Engineer: The target is a bacterial DUF732 domain-containing protein: MAFLSLGFAAGDAAAQQRVTVRLQPVVYQGTNSSVISLVQSTNQLLAQCHNTGTMNVRGAQQIVRSAERLAQTLIARGLEDQDMPAVRDSVQYLWLAQYNCP

The starting nanobody, numbered sequentially, is: QVQLQESGGGLVQAGGSLRLSCAGSGRISDLFAVAWFRQAPGKEREFVSSIFKDNDFTVYRDSVKGRFTIARDNAANAVYLQMNSLKPEDTAVYYCAAQRRAFRPQYWGQGTQVTVSS

Here is the predicted structure of the unmutated complex.
């Protein structure tokens, strides 16, 4: 099982084979309510992963499916440059978290 | 269905370099992510590096950062892992894996052996 890591400040004696991924929340400063909801849900799972070492993988899959639908809507409305980075980060960060939080 | 084939493995002295290639039967540029994993004898398979379709975002395990570089070449329909400053602990079978969409089953290649002698 692979581990993703970017580095942690805490001492962790079990980290000898880990890939360090910084589990930072997705940042979104825009006003699109669907993107706000997506980011909030994503950040709840990322926080679960950070705090407990586990993650609700089925919940992550549902968030990713919602993110994909939202991305298509943003593209269709010509809004992808405004909000797409947060949608993309949500999908990528949840995917990476699975390797730290089986 | 995606079929993947690794190549470029071999025997190299410590400090040397190898370039692994992952070629696919389908268009690699359409895949959500392509990643390299490795497995040494008697150990669990571990993540090495990944590249994502969106913005070519890349991730590396800490022990290979600065030594390994993952890149996608759409014209060649391949993903490469350039491995520099190789160490004996990098000895493993290296596997390419891909996901068409996030959190869906991964497709795996058969692996290529990398052996780094001291």
């Amino acid at each position: 099982m692979a581990f993703l890591s970017l580095g942690f400040a805490a001492g962790d004696a079990a980290a000898q084979q880990r890939v360090t991924v910084r589990l930072q929340p997705v940042v979104y400063q825009g006003t699109n309510s669907s993107v706000i909801s997506l980011v909030q849900s994503t950040n709840q799972l990322l926080a679960q992963c950070h705090n407990t070492g586990t993650m609700n993988v089925r919940g992550a899959q549902q968030i990713v499916r919602s993110a994909e639908r939202l991305a298509q809507t943003l593209i269709a409305r010509g809004l992808e440059d405004q909000d797409m980075p947060a949608v993309r980060d949500s999908v990528q960060y949840l995917w990476l978290a699975q390797y730290n939080c089986p | 269905q995606v079929q993947l084939q690794e190549s470029g493995g071999g025997l190299v002295q410590a400090g040397g370099s190898l370039r692994l290639s992952c070629a696919g039967s389908g268009r690699i540029s359409d895949l959500f992510a392509v990643a390299w994993f490795r497995q040494a004898p008697g150990k669990e398979r571990e993540f090495v590096s990944s590249i994502f379709k969106d913005n070519d975002f890349t991730v590396y395990r800490d022990s290979v950062k600065g030594r390994f570089t993952i890149a996608r070449d759409n014209a060649a329909n391949a993903v490469y892992l350039q491995m520099n400053s190789l160490k004996p602990e990098d000895t493993a079978v290296y596997y390419c894996a891909a996901q068409r969409r996030a959190f869906r089953p991964q497709y795996w290649g058969q692996g290529t052996q990398v052996t780094v002698s001291s």

Analyst: Every structure and binding outcome here is computed rather than measured.

Engineer: The first step is R101K+F103P, in the binder's CDR3. R101 has no steady contact, while F103 rests against target A60, Q61, V64, L94, W95 and Q98. What happens?

Analyst: The pair is predicted to be deleterious, so the starting design remains the template, the best so far. No reliable pose emerges. Losing the aromatic ring is a plausible cause, but the substitutions are not separated.

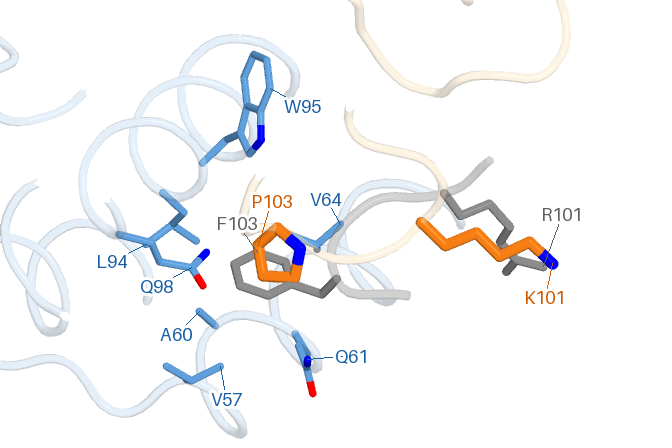
R101K+F103P near target V64, L94 and W95, with old side chains gray, new ones orange and target residues blue. Dashes in these pictures mark polar contacts in a single prediction; the text counts only contacts that most of the models share.

Engineer: What about N55D in CDR2, where the asparagine has no consistent partner?

Analyst: It is predicted to be strongly beneficial and becomes the template. D55 lies against target R88, forms a salt bridge with it and hydrogen-bonds to Q92, despite the like-charged D89 nearby. The pose shifts: binder F32 gains target Q92 and binder F47 gains T20 and V21, while contacts from F103 to target Q98 and Q106 to target Y99 disappear. Both charge pairing and repositioning may contribute.

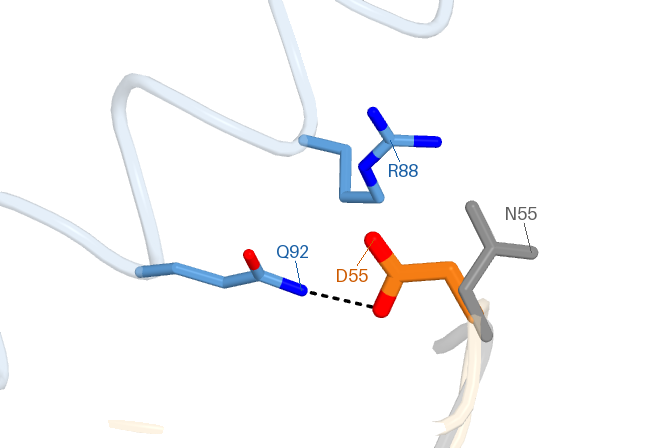
N55D beside target R88 and Q92.

Engineer: CDR2's F57 leans on target Y93. How does F57K fare?

Analyst: This substitution is predicted to be beneficial and is carried forward. K57 only grazes target Q92 and Y93, so contacts don't explain the gain. A flexible, charged side chain may suit this spot better than a hydrophobic ring.

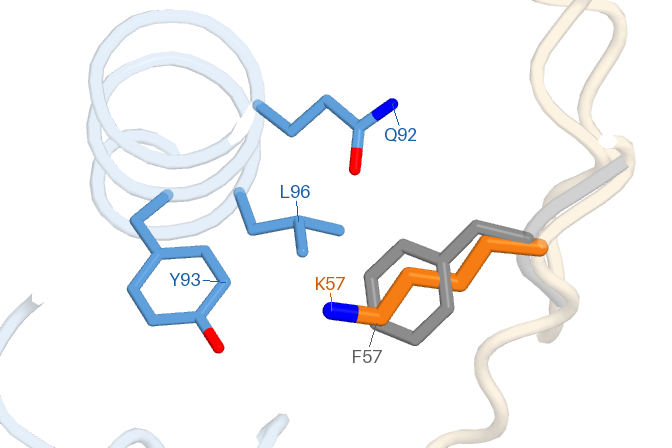
F57K with target Q92, Y93 and L96.

Engineer: D55N restores asparagine where the aspartate engages target R88 and Q92. What follows?

Analyst: The reversal is predicted to be neutral, and the template keeps D55. N55 still touches target R88, without the salt bridge or hydrogen bond, but also without the like charge near D89. Those effects may offset each other. With K57 present, the negative charge appears dispensable.

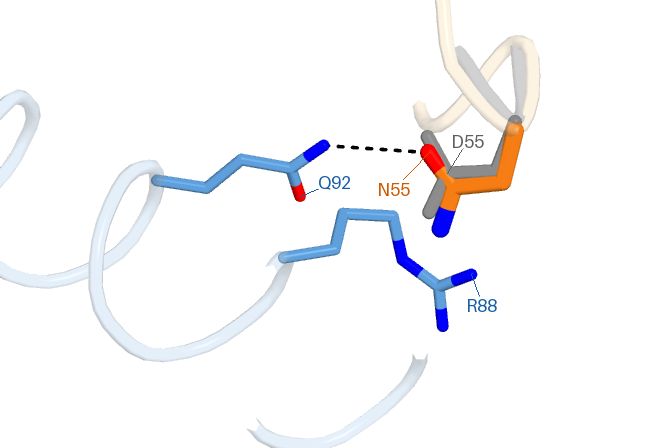
D55N beside target R88 and Q92.

Engineer: Next is F52T+F103L. CDR2's F52 contacts target Q92, W95 and L96, and binder F103 contacts target A60, Q61, V64, L94 and W95.

Analyst: Together they are predicted to be strongly deleterious, leaving no dependable pose. Removing both rings probably strips packing from around target W95, though this step cannot apportion the loss.

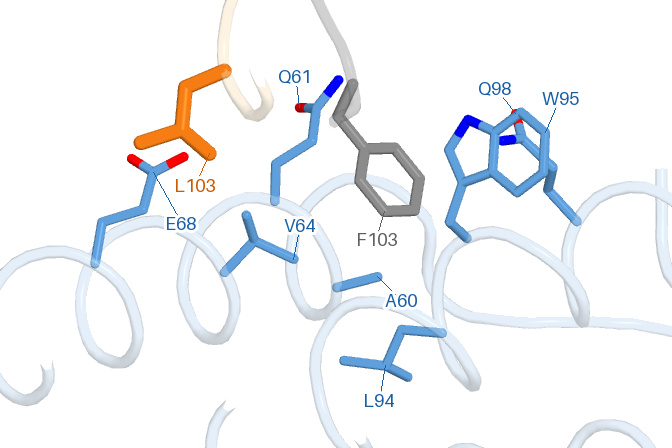
F103L from F52T+F103L, laid onto the earlier pose, near target V64, L94 and W95.

Engineer: And V59M? That CDR2 valine sits against target V21 and L96.

Analyst: Methionine is predicted to be highly deleterious. It keeps target L96 but trades V21 for Q92 and Y93. Binder F47 loses target T20, W95 and Y99, although binder Q106 picks up Y99. The longer side chain may unseat the neighboring framework.

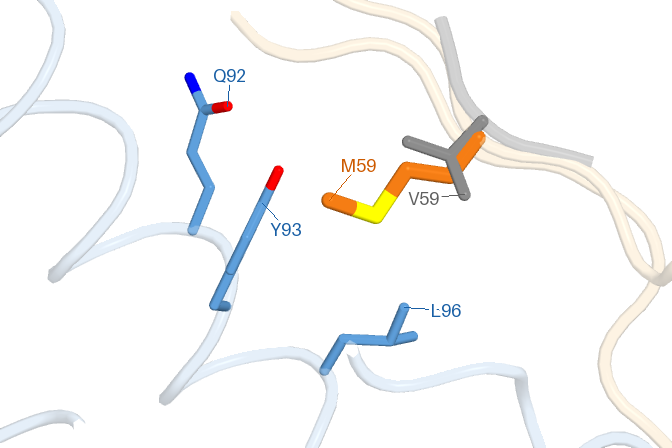
V59M near target Q92, Y93 and L96, with the old binder laid onto the new pose.

Engineer: In CDR1, A33 touches target W95. What does A33P do?

Analyst: Its predicted effect is strongly deleterious, and the binder cannot be placed with confidence. Proline restricts the backbone and removes an amide hydrogen, which could distort the surface that meets the tryptophan.

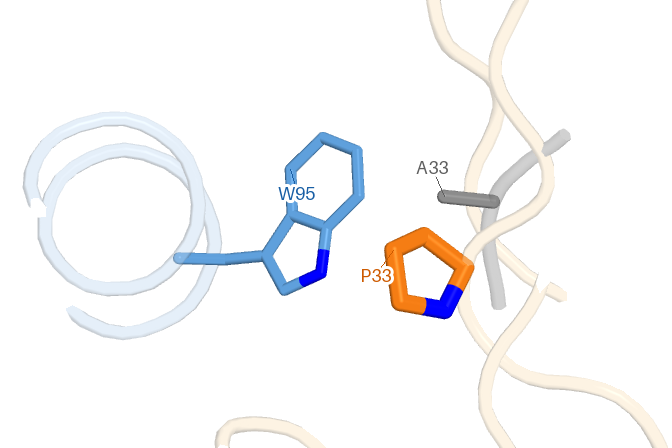
A33P next to target W95.

Engineer: Its neighbor F32 lies against target V91, Q92 and W95. How about F32R?

Analyst: That is predicted to be severely deleterious, with no trustworthy pose. Arginine likely brings a charge onto a largely nonpolar patch that phenylalanine covers well.

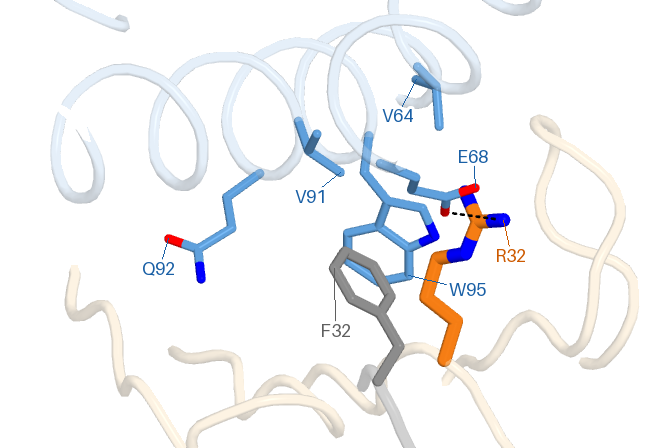
F32R with target V91, Q92 and W95.

Engineer: F52R makes the same exchange at the binder ring contacting target Q92, W95 and L96. What is the result?

Analyst: It is predicted to be strongly deleterious as well. No clear binding arrangement appears, perhaps because burying a charge against tryptophan and leucine is costly.

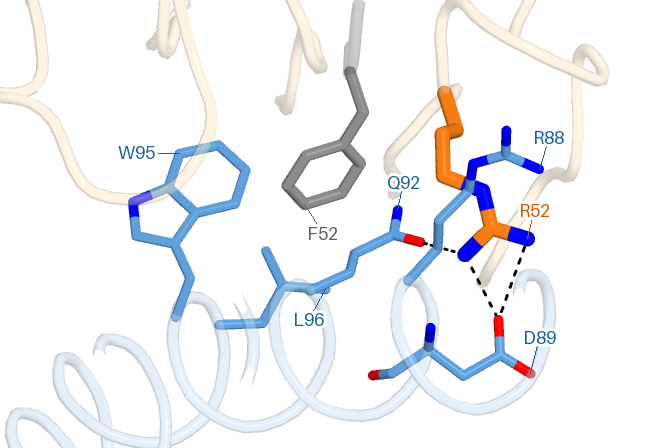
F52R with target Q92, W95 and L96.

Engineer: Now S50K+A102G. CDR2's S50 contacts target W95, while CDR3's A102 just brushes target V64, V91 and W95.

Analyst: The combination is predicted to be highly deleterious, and its pose is uncertain. Lysine might crowd the tryptophan, and glycine might loosen CDR3. Either or both could be responsible.

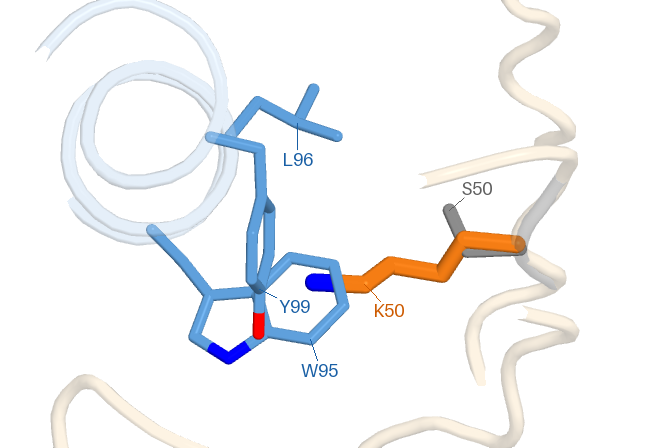
S50K from S50K+A102G, laid onto the earlier pose, near target W95, L96 and Y99.

Engineer: Q106 in CDR3 makes only glancing contact with target W95 and Y99. What comes of Q106F?

Analyst: The substitution is predicted to be strongly deleterious. F106 does settle against target W95, but binder R61 loses its contact with target T20, and binder D62 loses its backbone hydrogen bond to that residue. Fitting the ring seems to cost the framework its hold elsewhere.

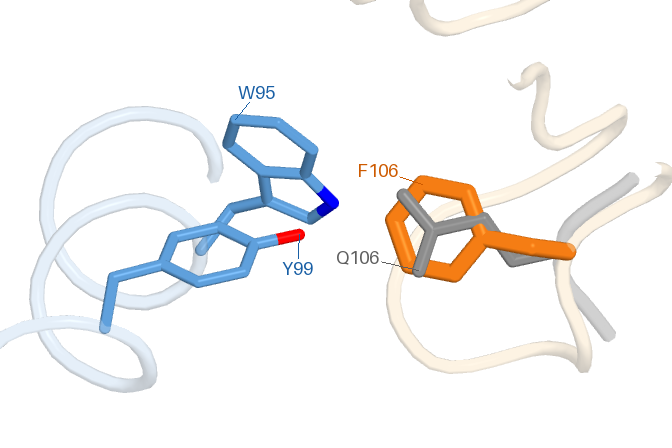
Q106F beside target W95 and Y99.

Engineer: What about S50D alone, at the binder serine touching target W95?

Analyst: Aspartate is predicted to be severely deleterious. It only skims target W95 and L96, and binder F47 loses W95 too. Binder R104 moves away from the like-charged target R65, but that doesn't compensate. A charged group probably fits poorly beside these hydrophobic side chains.

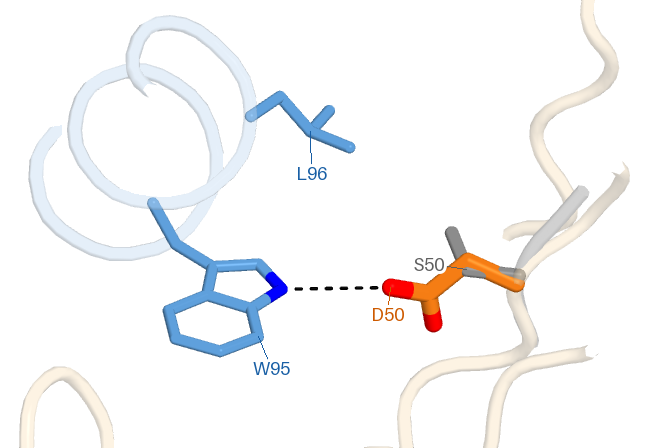
S50D near target W95 and L96.

Engineer: D55H replaces the binder aspartate that pairs with target R88 and hydrogen-bonds to Q92. How does it compare?

Analyst: It is predicted to be strongly deleterious. H55 scarcely reaches target R88, which forms a salt bridge with binder D54 instead. Since asparagine is tolerated here, histidine's bulk or shape is a likelier cause than the lost charge.

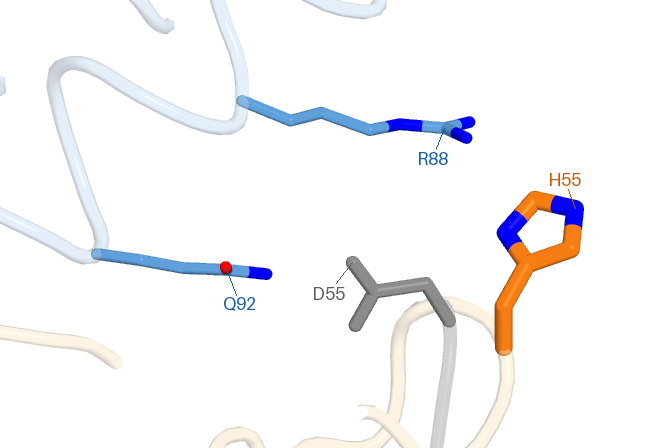
D55H beside target R88 and Q92.

Engineer: What does F103L do by itself? The binder's ring spans target A60, Q61, V64, L94 and W95.

Analyst: Even alone, it is predicted to be highly deleterious. Leucine keeps those contacts except target L94. Binder Q106 gains a hydrogen bond to target Y99, while binder R61 and D62 let go of target T20. The ring's reach and flat shape may be needed to seat the whole nanobody.

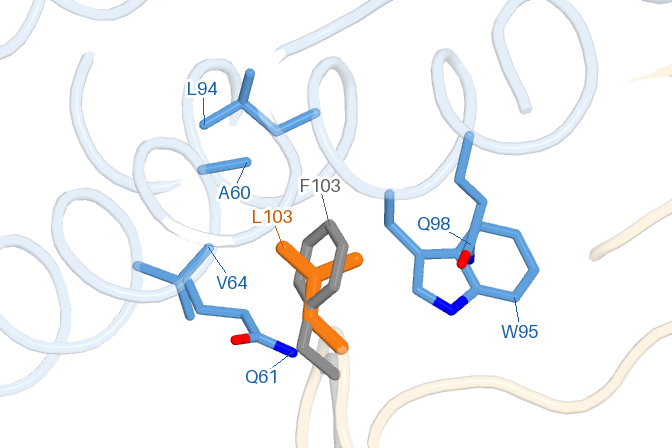
F103L among target A60, Q61, V64, L94 and W95.

Engineer: F52Y adds a hydroxyl to the binder ring facing target Q92, W95 and L96. What is predicted?

Analyst: A strongly deleterious effect, with no reliable pose. Being aromatic is apparently not enough, and the hydroxyl may lack room or a hydrogen-bonding partner.

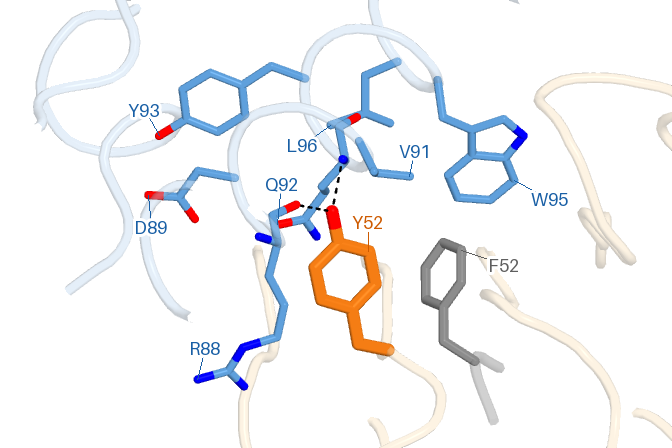
F52Y with target Q92, W95 and L96.

Engineer: Then F52I+F103Y, where binder F52 meets target Q92, W95 and L96, and binder F103 meets the patch around target V64, L94 and W95?

Analyst: This pair is predicted to be severely deleterious, and no convincing complex forms. Branched isoleucine may fit poorly, or tyrosine may bury its hydroxyl. The tyrosine's own effect is not isolated.

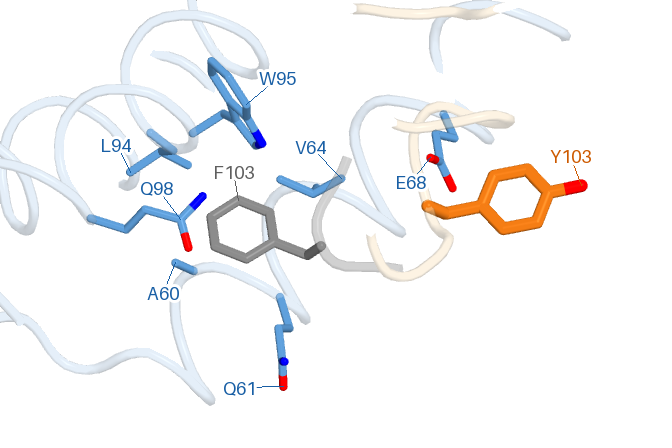
F103Y from F52I+F103Y, laid onto the earlier pose, near target V64, L94 and W95.

Engineer: How does A33K fare, at the CDR1 alanine against target W95?

Analyst: Lysine is predicted to be strongly deleterious, leaving the pose unresolved. A long, charged side chain is probably hard to accommodate so close to the indole ring.

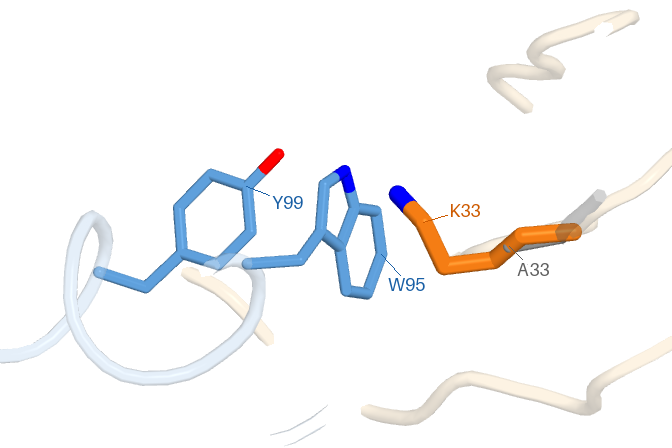
A33K, laid onto the earlier pose, near target W95 and Y99.

Engineer: F52L puts leucine where the binder's phenylalanine touches target Q92, W95 and L96. What happens?

Analyst: It is predicted to be highly deleterious, with no credible pose. Hydrophobicity alone seems insufficient. Taken with arginine and tyrosine, this suggests the site needs phenylalanine's particular size and flat, nonpolar face.

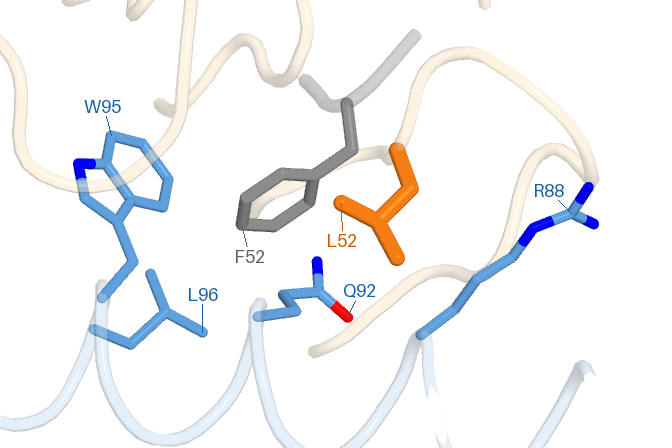
F52L with target Q92, W95 and L96.

Engineer: And A33V+R104D? Binder A33 touches target W95, and CDR3's R104 sits near the like-charged target R65.

Analyst: The pair is predicted to be beneficial and becomes the template. V33 still contacts target W95, and D104 forms a salt bridge with target R65. Binder R101 now rests against R65 too, and binder Q106 hydrogen-bonds to target Y99, while binder Q99 loses its packing against W95. Turning repulsion into attraction plausibly helps, and valine may fit where proline and lysine don't, but neither substitution can be credited alone.

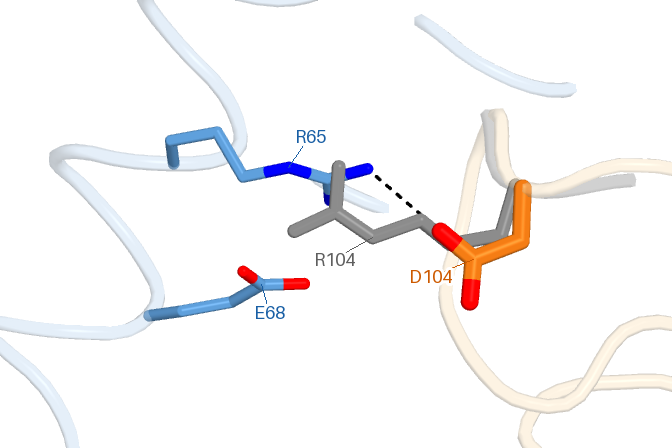
R104D from A33V+R104D, near target R65 and E68.

Engineer: Which design is best overall?

Analyst: The one carrying A33V+N55D+F57K+R104D, a set predicted to be strongly beneficial relative to the start, with a confidently modelled interface: QVQLQESGGGLVQAGGSLRLSCAGSGRISDLFVVAWFRQAPGKEREFVSSIFKDDDKTVYRDSVKGRFTIARDNAANAVYLQMNSLKPEDTAVYYCAAQRRAFDPQYWGQGTQVTVSS

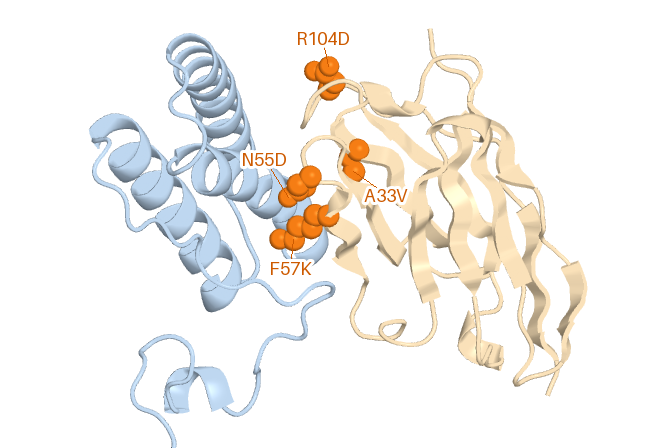
The whole final complex, with the target pale blue, the binder pale orange and side chains that differ from the start as orange spheres.

Engineer: What does this target want from a binder?

Analyst: The predictions favor a close, uncharged enclosure around target W95. Binder F32, F52 and F103 carry much of it, and phenylalanine is preferred over the replacements tried at each. Beside them, position 33 suits a small nonpolar residue, alanine or valine, and position 50 suits serine. Binder F37 and F47 cover target Y99, while F47 and a compact V59 meet target V21 and L96.

Around that core, the predictions favor complementary polar groups: aspartate or asparagine at binder 55 by target R88, lysine at 57, which hydrogen-bonds to target Y93 in the final model, and aspartate at 104 facing target R65, seen only together with V33. Binder R101 and D62 also form modelled salt bridges with target E68 and R22, respectively.

They disfavor charges at binder 32, 33, 50 and 52, proline at 33, and the bulkier H55, M59 and F106. A new local contact is not expected to help if the framework loses its hold on the target loop at T20.